Scientist: How does a small helical protein grip a surface where hydrophobic side chains lie among charged and polar ones? That is the problem at this site on the single-stranded DNA-binding protein from Providencia.

The target sequence is: MAINLFIVTAHLGKDCEQRWTQNGKAVASFSLPVKQGYGEHEKVSWVICKMFGTKAEKLPEYLTKGTKVTVTGEFIMEEWTTQNGERKSAPVIIVDKIEFGNNQAGSQQPARQPQRSQQQAPLNEPPMDWDDDMIPF

The starting minibinder is: SEEEEFRRMLEEFMAEYAEEIEAAMKFLSASDQAAFRAALRNPKNAEEFLAAFRRLISRVARNITTETQREAYYNLQIIRYDFMDYYEEYEAQ

Folding the sequences together gives this model.
Amino acid sequence: MAINLFIVTAHLGKDCEQRWTQNGKAVASFSLPVKQGYGEHEKVSWVICKMFGTKAEKLPEYLTKGTKVTVTGEFIMEEWTTQNGERKSAPVIIVDKIEFGNNQAGSQQPARQPQRSQQQAPLNEPPMDWDDDMIPF
Amino acid sequence: SEEEEFRRMLEEFMAEYAEEIEAAMKFLSASDQAAFRAALRNPKNAEEFLAAFRRLISRVARNITTETQREAYYNLQIIRYDFMDYYEEYEAQ
């Protein structure tokens, strides 16, 4: 049996989304930027994290844009065909464990600075609106 | 034996999910269905079961074309999550 383990620490690019299956089980999805390389050759690849069951039921309200998390899980390429017949794929991490990296992400004391509390998004990370034809959910 | 105890535990677990697993298998070819039924029937241990079950998940997810198929894929992932919890409690006894 081969090893399949993916671990990343990153900030959410947008709020986690939650849905419920017909059997009443929760599924949750959020995207994370994975940084690769150094210096001038640094690049970012996006992966989709999916949670199921109790984690998908209870955690999404804490998984907002800019929240720092560390996830572990299994990598899979999800593949699908759109209604127009186009084949698409996306890198997906099926989450096993998730830890929040900053205890202040969900609670914030008043500050004298005029900054908004949501300035934790990574630099050079594009805000991406994933649609149904690009990312299955 | 340990193998016989594992298979008894697995039979109890699978009885709850047999219909969902069969529904997901309907998205596969007849030959794939037969192969996965055989692989899931008599695994020797949790490692063999999970390896076979992960292959089933991957095959159902290989080319999702309908929302019903996506639901079936999600149901298989949920079953895998539930098995991990169930097996962990089984070993703790």
């Amino acid at each position: 049996m081969a090893i399949n383990l993916f671990i990343v620490t990153a900030h959410l690019g947008k709020d986690c989304e939650q849905r419920w299956t017909q059997n009443g089980k929760a599924v949750a999805s959020f995207s994370l930027p994975v940084k690769q390389g150094y210096g001038e050759h640094e690049k970012v690849s996006w992966v989709i994290c999916k949670m199921f069951g109790t984690k998908a039921e209870k955690l999404p309200e804490y998984l907002t844009k800019g929240t720092k998390v560390t996830v572990t899980g299994e990598f899979i390429m999800e593949e699908w065909t759109t209604q127009n017949g186009e084949r698409k794929s996306a890198p997906v991490i099926i989450v096993d464990k998730i830890e929040f990296g900053n205890n202040q992400a969900g609670s914030q004391q008043p500050a004298r600075q005029p900054q908004r509390s949501q300035q934790q998004a990574p630099l050079n990370e594009p805000p991406m609106d994933w649609d149904d034809d690009m990312i299955p959910f | 034996s340990e193998e016989e105890e594992f298979r008894r535990m697995l039979e109890e677990f699978m009885a709850e999910y047999a219909e969902e697993i069969e529904a997901a298998m309907k998205f596969l070819s007849a030959s794939d269905q037969a192969a996965f039924r055989a692989a899931l029937r008599n695994p020797k241990n949790a490692e063999e079961f999970l390896a076979a079950f992960r292959r089933l998940i991957s095959r159902v997810a290989r080319n999702i074309t309908t929302e019903t198929q996506r639901e079936a894929y999600y149901n298989l992932q949920i079953i895998r999550y539930d098995f991990m919890d169930y097996y962990e409690e089984y070993e703790a006894q």

Colleague: It has to cover the hydrophobic groups while finding partners for the polar ones it takes away from water. All the structures here are modeled, and the effects on binding are estimates that no experiment has tested.

Scientist: What does Glu71Asp do, in the binder's fourth helix?

Colleague: It is predicted to diminish binding. Glutamate lies against target Thr21 and Gln22 and hydrogen-bonds to the Gln22 backbone. Aspartate, one carbon shorter, only grazes Gln22, and binder Ile64 also loses a backbone hydrogen bond to target Glu79. The start remains the working design.

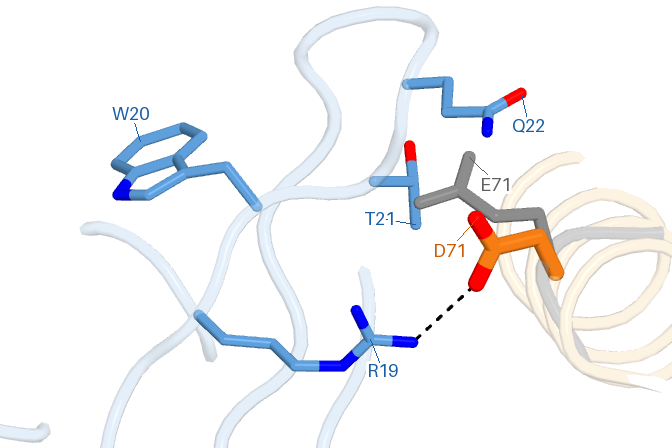
Glu71Asp near target Thr21 and Gln22, with the old side chain gray, the new one orange and target residues blue. Throughout, dashed lines are the polar contacts of just the one model drawn; the discussion ignores those that don't recur across predictions.

Scientist: And Ile78Ser, farther along that helix?

Colleague: This replacement is predicted to boost binding, and it enters the working design. Isoleucine touches target Lys25 and Phe52, whereas serine keeps only Lys25. Nearby, binder Asn75 gains a hydrogen bond to target Thr21 and contact with target Asn23, which may outweigh the contacts lost.

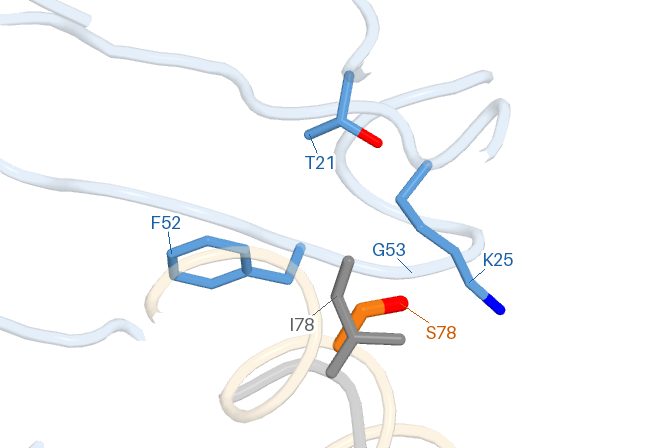
Ile78Ser beside target Lys25 and Phe52.

Scientist: What about Ile64Glu, in the loop before that helix?

Colleague: Predicted binding hardly changes, so isoleucine stays. It rests against target Trp80 and makes backbone hydrogen bonds with target Glu79 and Thr81. Glutamate gives these up, but new contacts may compensate, including a salt bridge from binder Arg80 to target Glu74.

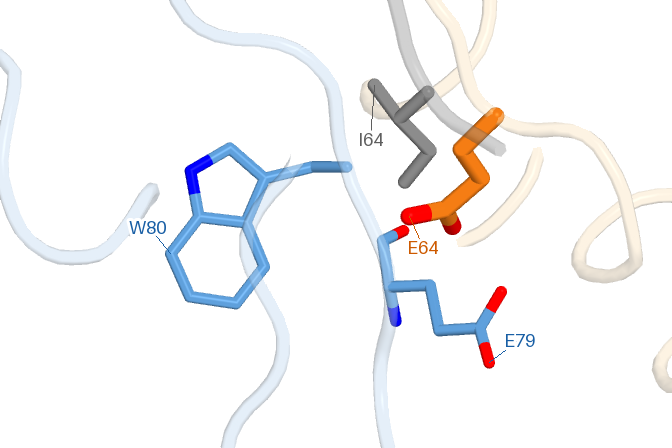
Ile64Glu with target Glu79 and Trp80.

Scientist: Suppose Glu47Asn, in the third helix, comes with Tyr74Ile, in the fourth?

Colleague: The pair is predicted to diminish binding and is dropped. Asparagine lets go of target Met1. Isoleucine keeps tyrosine's contacts with target Thr21, Val27 and Phe52 and adds Phe137, but has no hydroxyl to hydrogen-bond with target Lys50. Either replacement could be responsible.

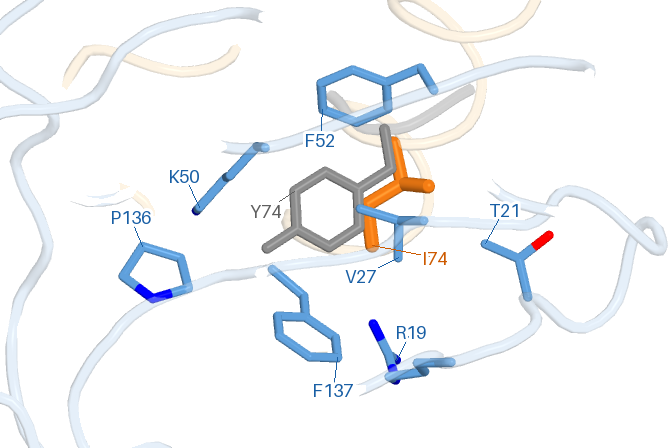
Tyr74Ile among target Thr21, Val27, Lys50 and Phe52.

Scientist: How do Arg62Gln and Gln77Asp fare together, in those same helices?

Colleague: They are predicted to diminish binding greatly, and neither is kept. Binder Arg62 only brushes target Glu79, while binder Gln77 lies against target Phe52 and Ile94. A carboxylate beside those hydrophobic groups could be costly, but the variant cannot be placed reliably on the target, and neither replacement is isolated.

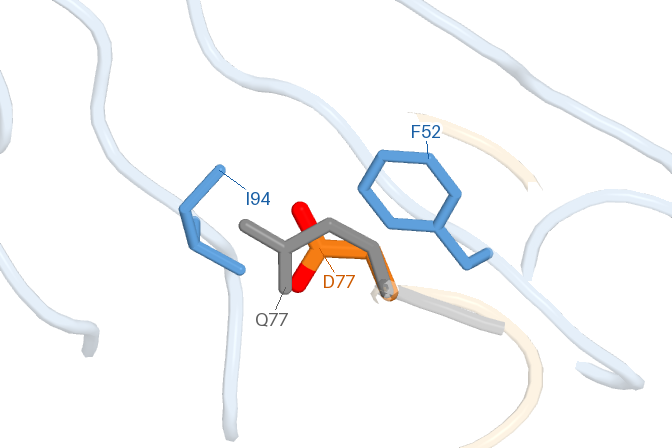
Gln77Asp with target Phe52 and Ile94.

Scientist: What happens with Ser78Ala?

Colleague: It is predicted to diminish binding sharply, so serine stays. Serine touches target Lys25, whereas the alanine variant has no dependable bound arrangement. The contacts do not explain why removing a hydroxyl costs so much.

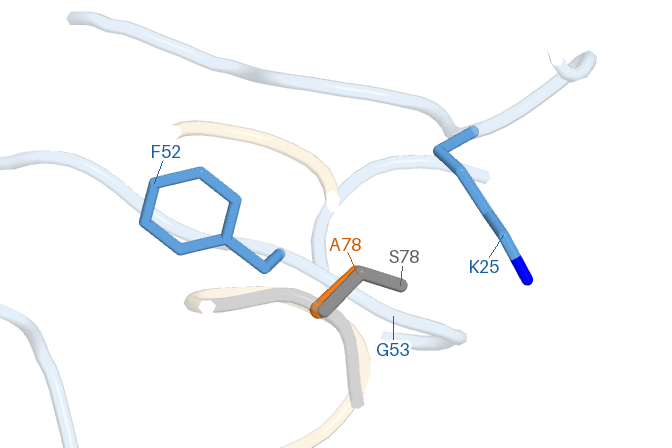
Ser78Ala laid onto the earlier design's pose, near target Lys25 and Phe52.

Scientist: Back in the loop, what does Ile64Val do?

Colleague: It leaves predicted binding about level and is not adopted. The smaller valine only skims target Trp80 and loses the backbone hydrogen bonds. Binder Arg80 and Tyr81 regain target Glu74 and Ile94, respectively, perhaps balancing the loss.

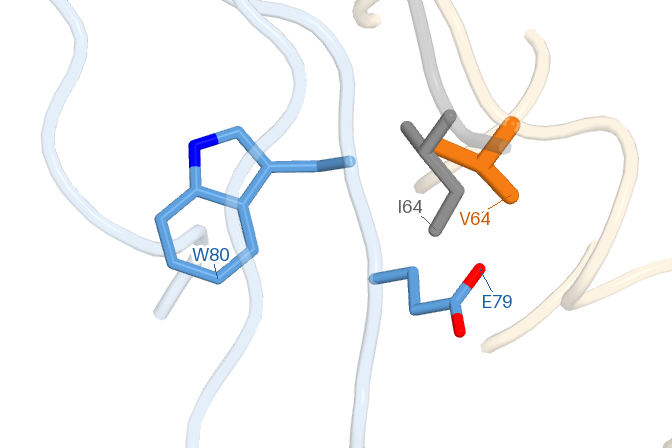
Ile64Val beside target Glu79 and Trp80.

Scientist: And Arg54Met, in the third helix?

Colleague: No real change in binding is predicted, and arginine stays. Neutral methionine cannot keep arginine's salt bridge to target Glu74. Binder Arg80 picks up that carboxylate, suggesting that either arginine can serve.

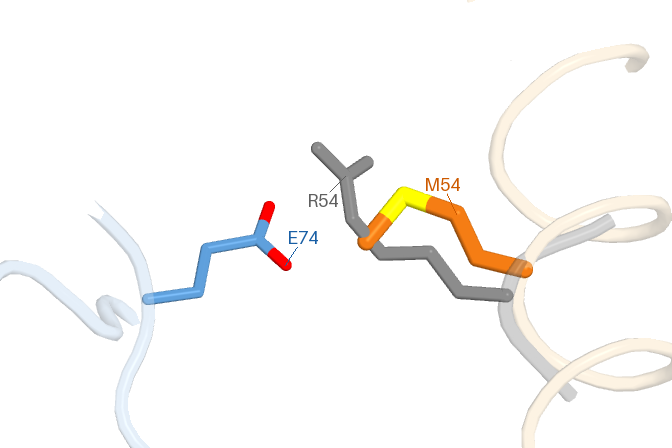
Arg54Met with target Glu74.

Scientist: What comes of an aromatic replacement, Glu71Phe?

Colleague: Binding is predicted to diminish, so glutamate remains. In the working design it forms a salt bridge with target Arg19 and a hydrogen bond to the target's Gln22 backbone. The ring preserves contact with target Thr21 but can make neither polar interaction.

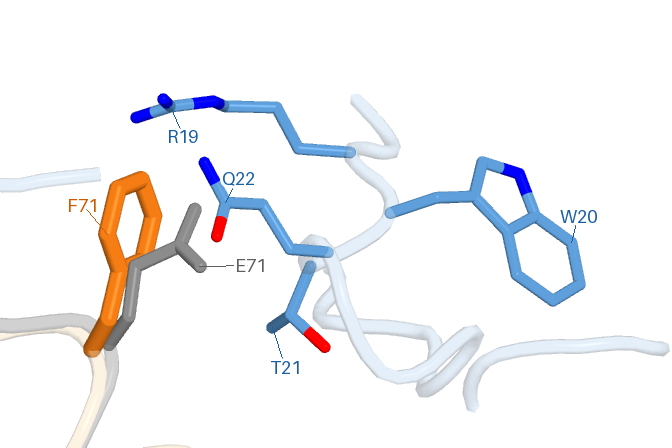
Glu71Phe near target Arg19, Thr21 and Gln22.

Scientist: How about Ala61Met in the third helix with Arg70Gln in the fourth?

Colleague: Together they are predicted to boost binding, and both join the working design. Alanine scarcely reaches target Glu79, while the longer methionine lies against both Glu78 and Glu79. Glutamine gives up arginine's packing against target Pro136 but removes a positive charge near target Lys50. Added packing and reduced repulsion are both plausible causes, and this variant cannot separate them.

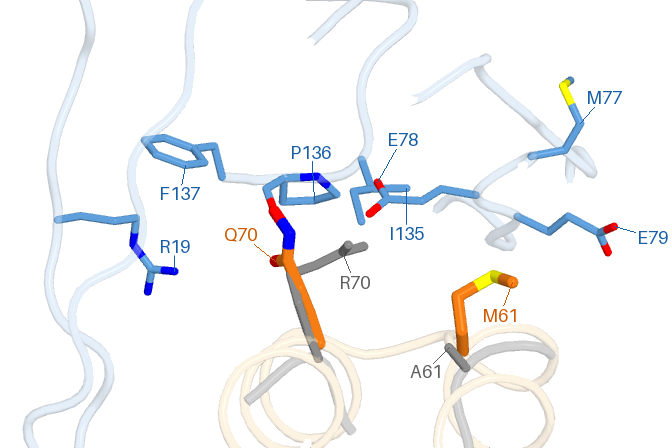
Ala61Met and Arg70Gln with target Glu78, Glu79 and Pro136.

Scientist: What does Ser78Leu do from there?

Colleague: It is predicted to diminish binding and is set aside. Leucine adds target Phe52 to serine's contact with target Lys25, but binder Asn75 loses target Thr21 and Asn23, and binder Glu20 loses its salt bridge to Lys25. As with isoleucine, bulk may disturb the neighboring polar contacts, though that cannot account for alanine.

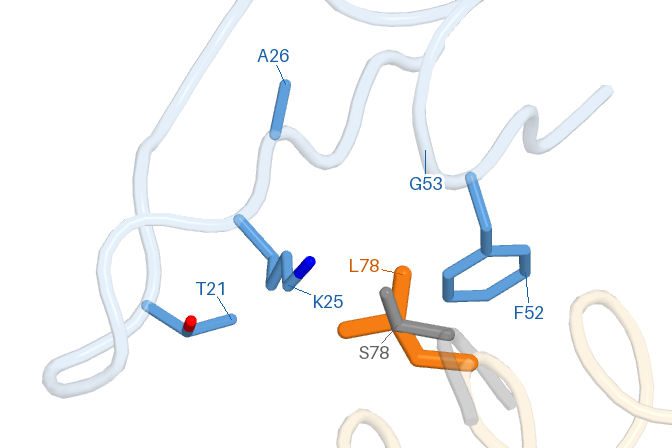
Ser78Leu among target Thr21, Lys25 and Phe52.

Scientist: And Tyr73Val, also in the fourth helix?

Colleague: Valine is predicted to diminish binding, so tyrosine stays. Tyrosine both presses against target Glu78 and hydrogen-bonds to it. Valine makes no lasting target contact, probably because it lacks the reach and the hydroxyl.

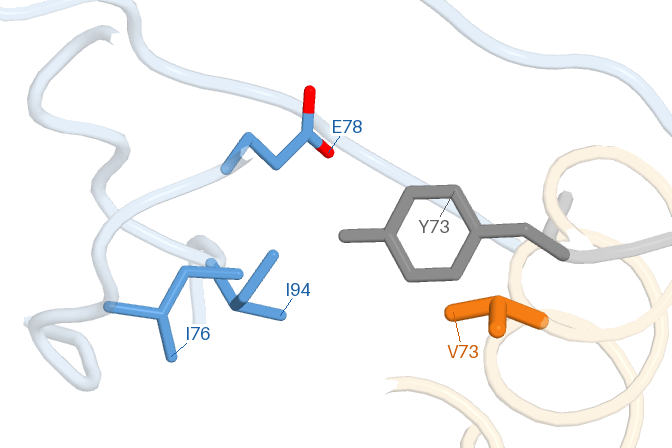
Tyr73Val near target Ile76, Glu78 and Ile94.

Scientist: What if Ala51Glu adds a charge to the third helix?

Colleague: Predicted binding is much the same, and alanine is retained. It has no stable target partner, and glutamate merely grazes target Met1.

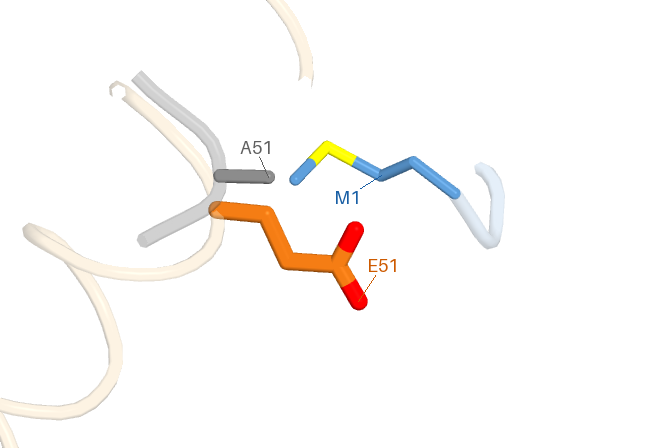
Ala51Glu with target Met1.

Scientist: What about removing a side chain, with Ser78Gly?

Colleague: That is predicted to leave binding essentially unchanged, and serine stays. Serine's contact with target Lys25 fades to a light touch on Lys25 and Phe52. Since glycine is tolerated and alanine is not, neither small size nor the hydroxyl alone explains this position.

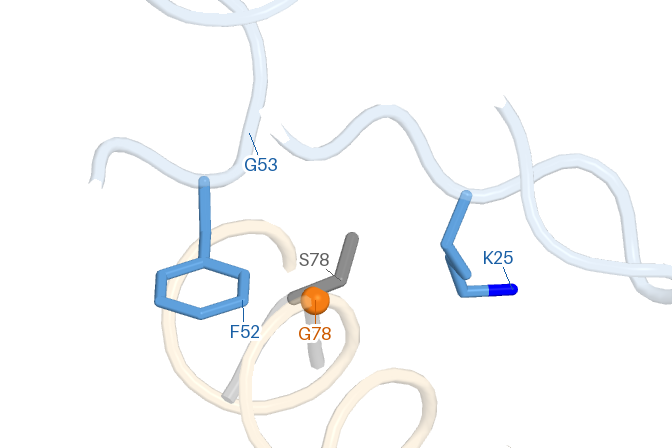
Ser78Gly beside target Lys25 and Phe52.

Scientist: How does Tyr74Val fare?

Colleague: The replacement is predicted to diminish binding and is not kept. Like isoleucine, valine retains target Thr21, Val27 and Phe52 and adds Phe137, but loses the hydrogen bond to target Lys50. Here the change is isolated, suggesting that aliphatic packing cannot stand in for tyrosine's ring and hydroxyl.

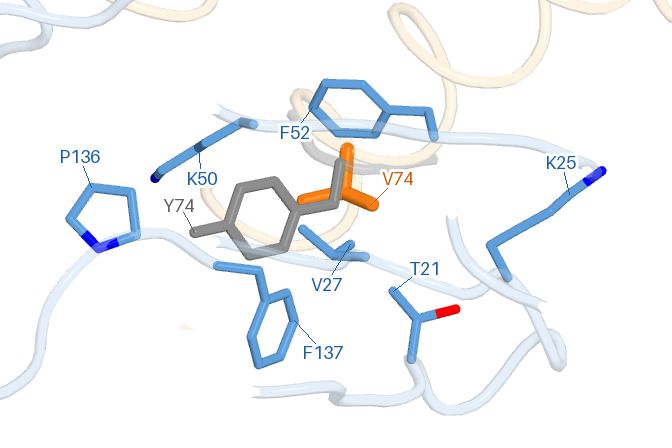
Tyr74Val among target Val27, Lys50, Phe52 and Phe137.

Scientist: And Ala51Gly combined with Ile64Ala?

Colleague: Predicted binding holds steady, and the working design stays as it is. Glycine brushes target Met1, where alanine has no firm contact. In the loop, the new alanine trades target Trp80 and Thr81 for a backbone hydrogen bond to target Arg87, again suggesting an adaptable position.

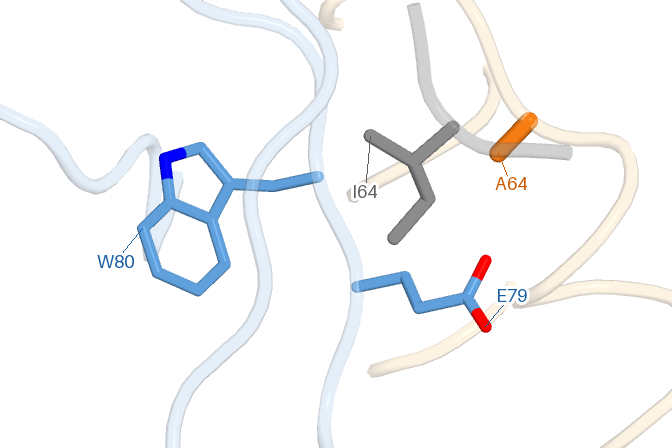
Ile64Ala with target Glu79 and Trp80.

Scientist: What does Glu71Asp do in the present working design?

Colleague: This time binding is predicted to stay about the same, and glutamate is kept. Aspartate preserves the salt bridge to target Arg19, the packing against Thr21 and the hydrogen bond to the Gln22 backbone. Whether the shorter acid reaches its partners apparently depends on the rest of the binder.

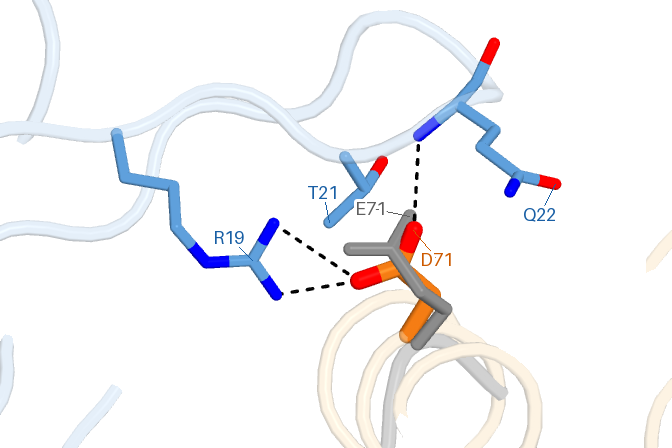
Glu71Asp near target Arg19, Thr21 and Gln22.

Scientist: And Tyr81Phe, farther down the fourth helix?

Colleague: Phenylalanine is predicted to boost binding and is carried forward. Both rings lie against target Phe52 and Ile94, but tyrosine's hydrogen bond to the target's Val95 backbone gives way to packing against that residue. The hydroxyl may cost more to remove from water than its bond repays.

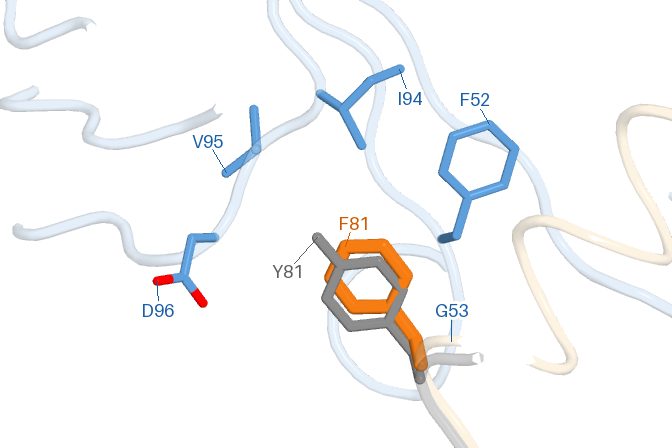
Tyr81Phe among target Phe52, Ile94 and Val95.

Scientist: Which design is best overall?

Colleague: The one carrying Ala61Met, Arg70Gln, Ile78Ser and Tyr81Phe. Together they are predicted to boost binding greatly over the start, and the interface is modeled with confidence.

Its sequence is: SEEEEFRRMLEEFMAEYAEEIEAAMKFLSASDQAAFRAALRNPKNAEEFLAAFRRLISRVMRNITTETQQEAYYNLQSIRFDFMDYYEEYEAQ

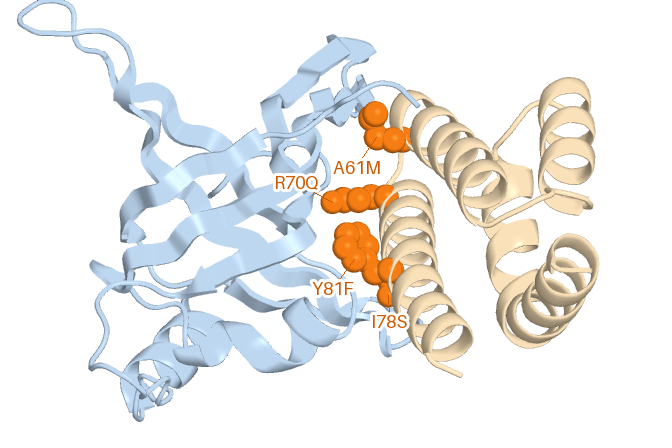
The whole final complex, with the target pale blue, the binder pale orange and side chains that differ from the start as orange spheres.

Scientist: So what does this target want from a binder?

Colleague: The predictions favor an interface carried mainly by the fourth helix. Binder Phe81 covers the target's hydrophobic Phe52, Ile94 and Val95, while binder Tyr73 and Tyr74 combine packing with hydrogen bonds to target Glu78 and Lys50, respectively. They also favor an acid at binder position 71 that reaches the target's Gln22 backbone, serine or glycine at 78, and Met61 together with a neutral Gln70. Binder positions 51, 54 and 64 tolerate the replacements tried.

On the binder, they argue against small aliphatic substitutes for Tyr73 or Tyr74, phenylalanine at 71, alanine, leucine or isoleucine at 78, and the combination of Arg62Gln and Gln77Asp.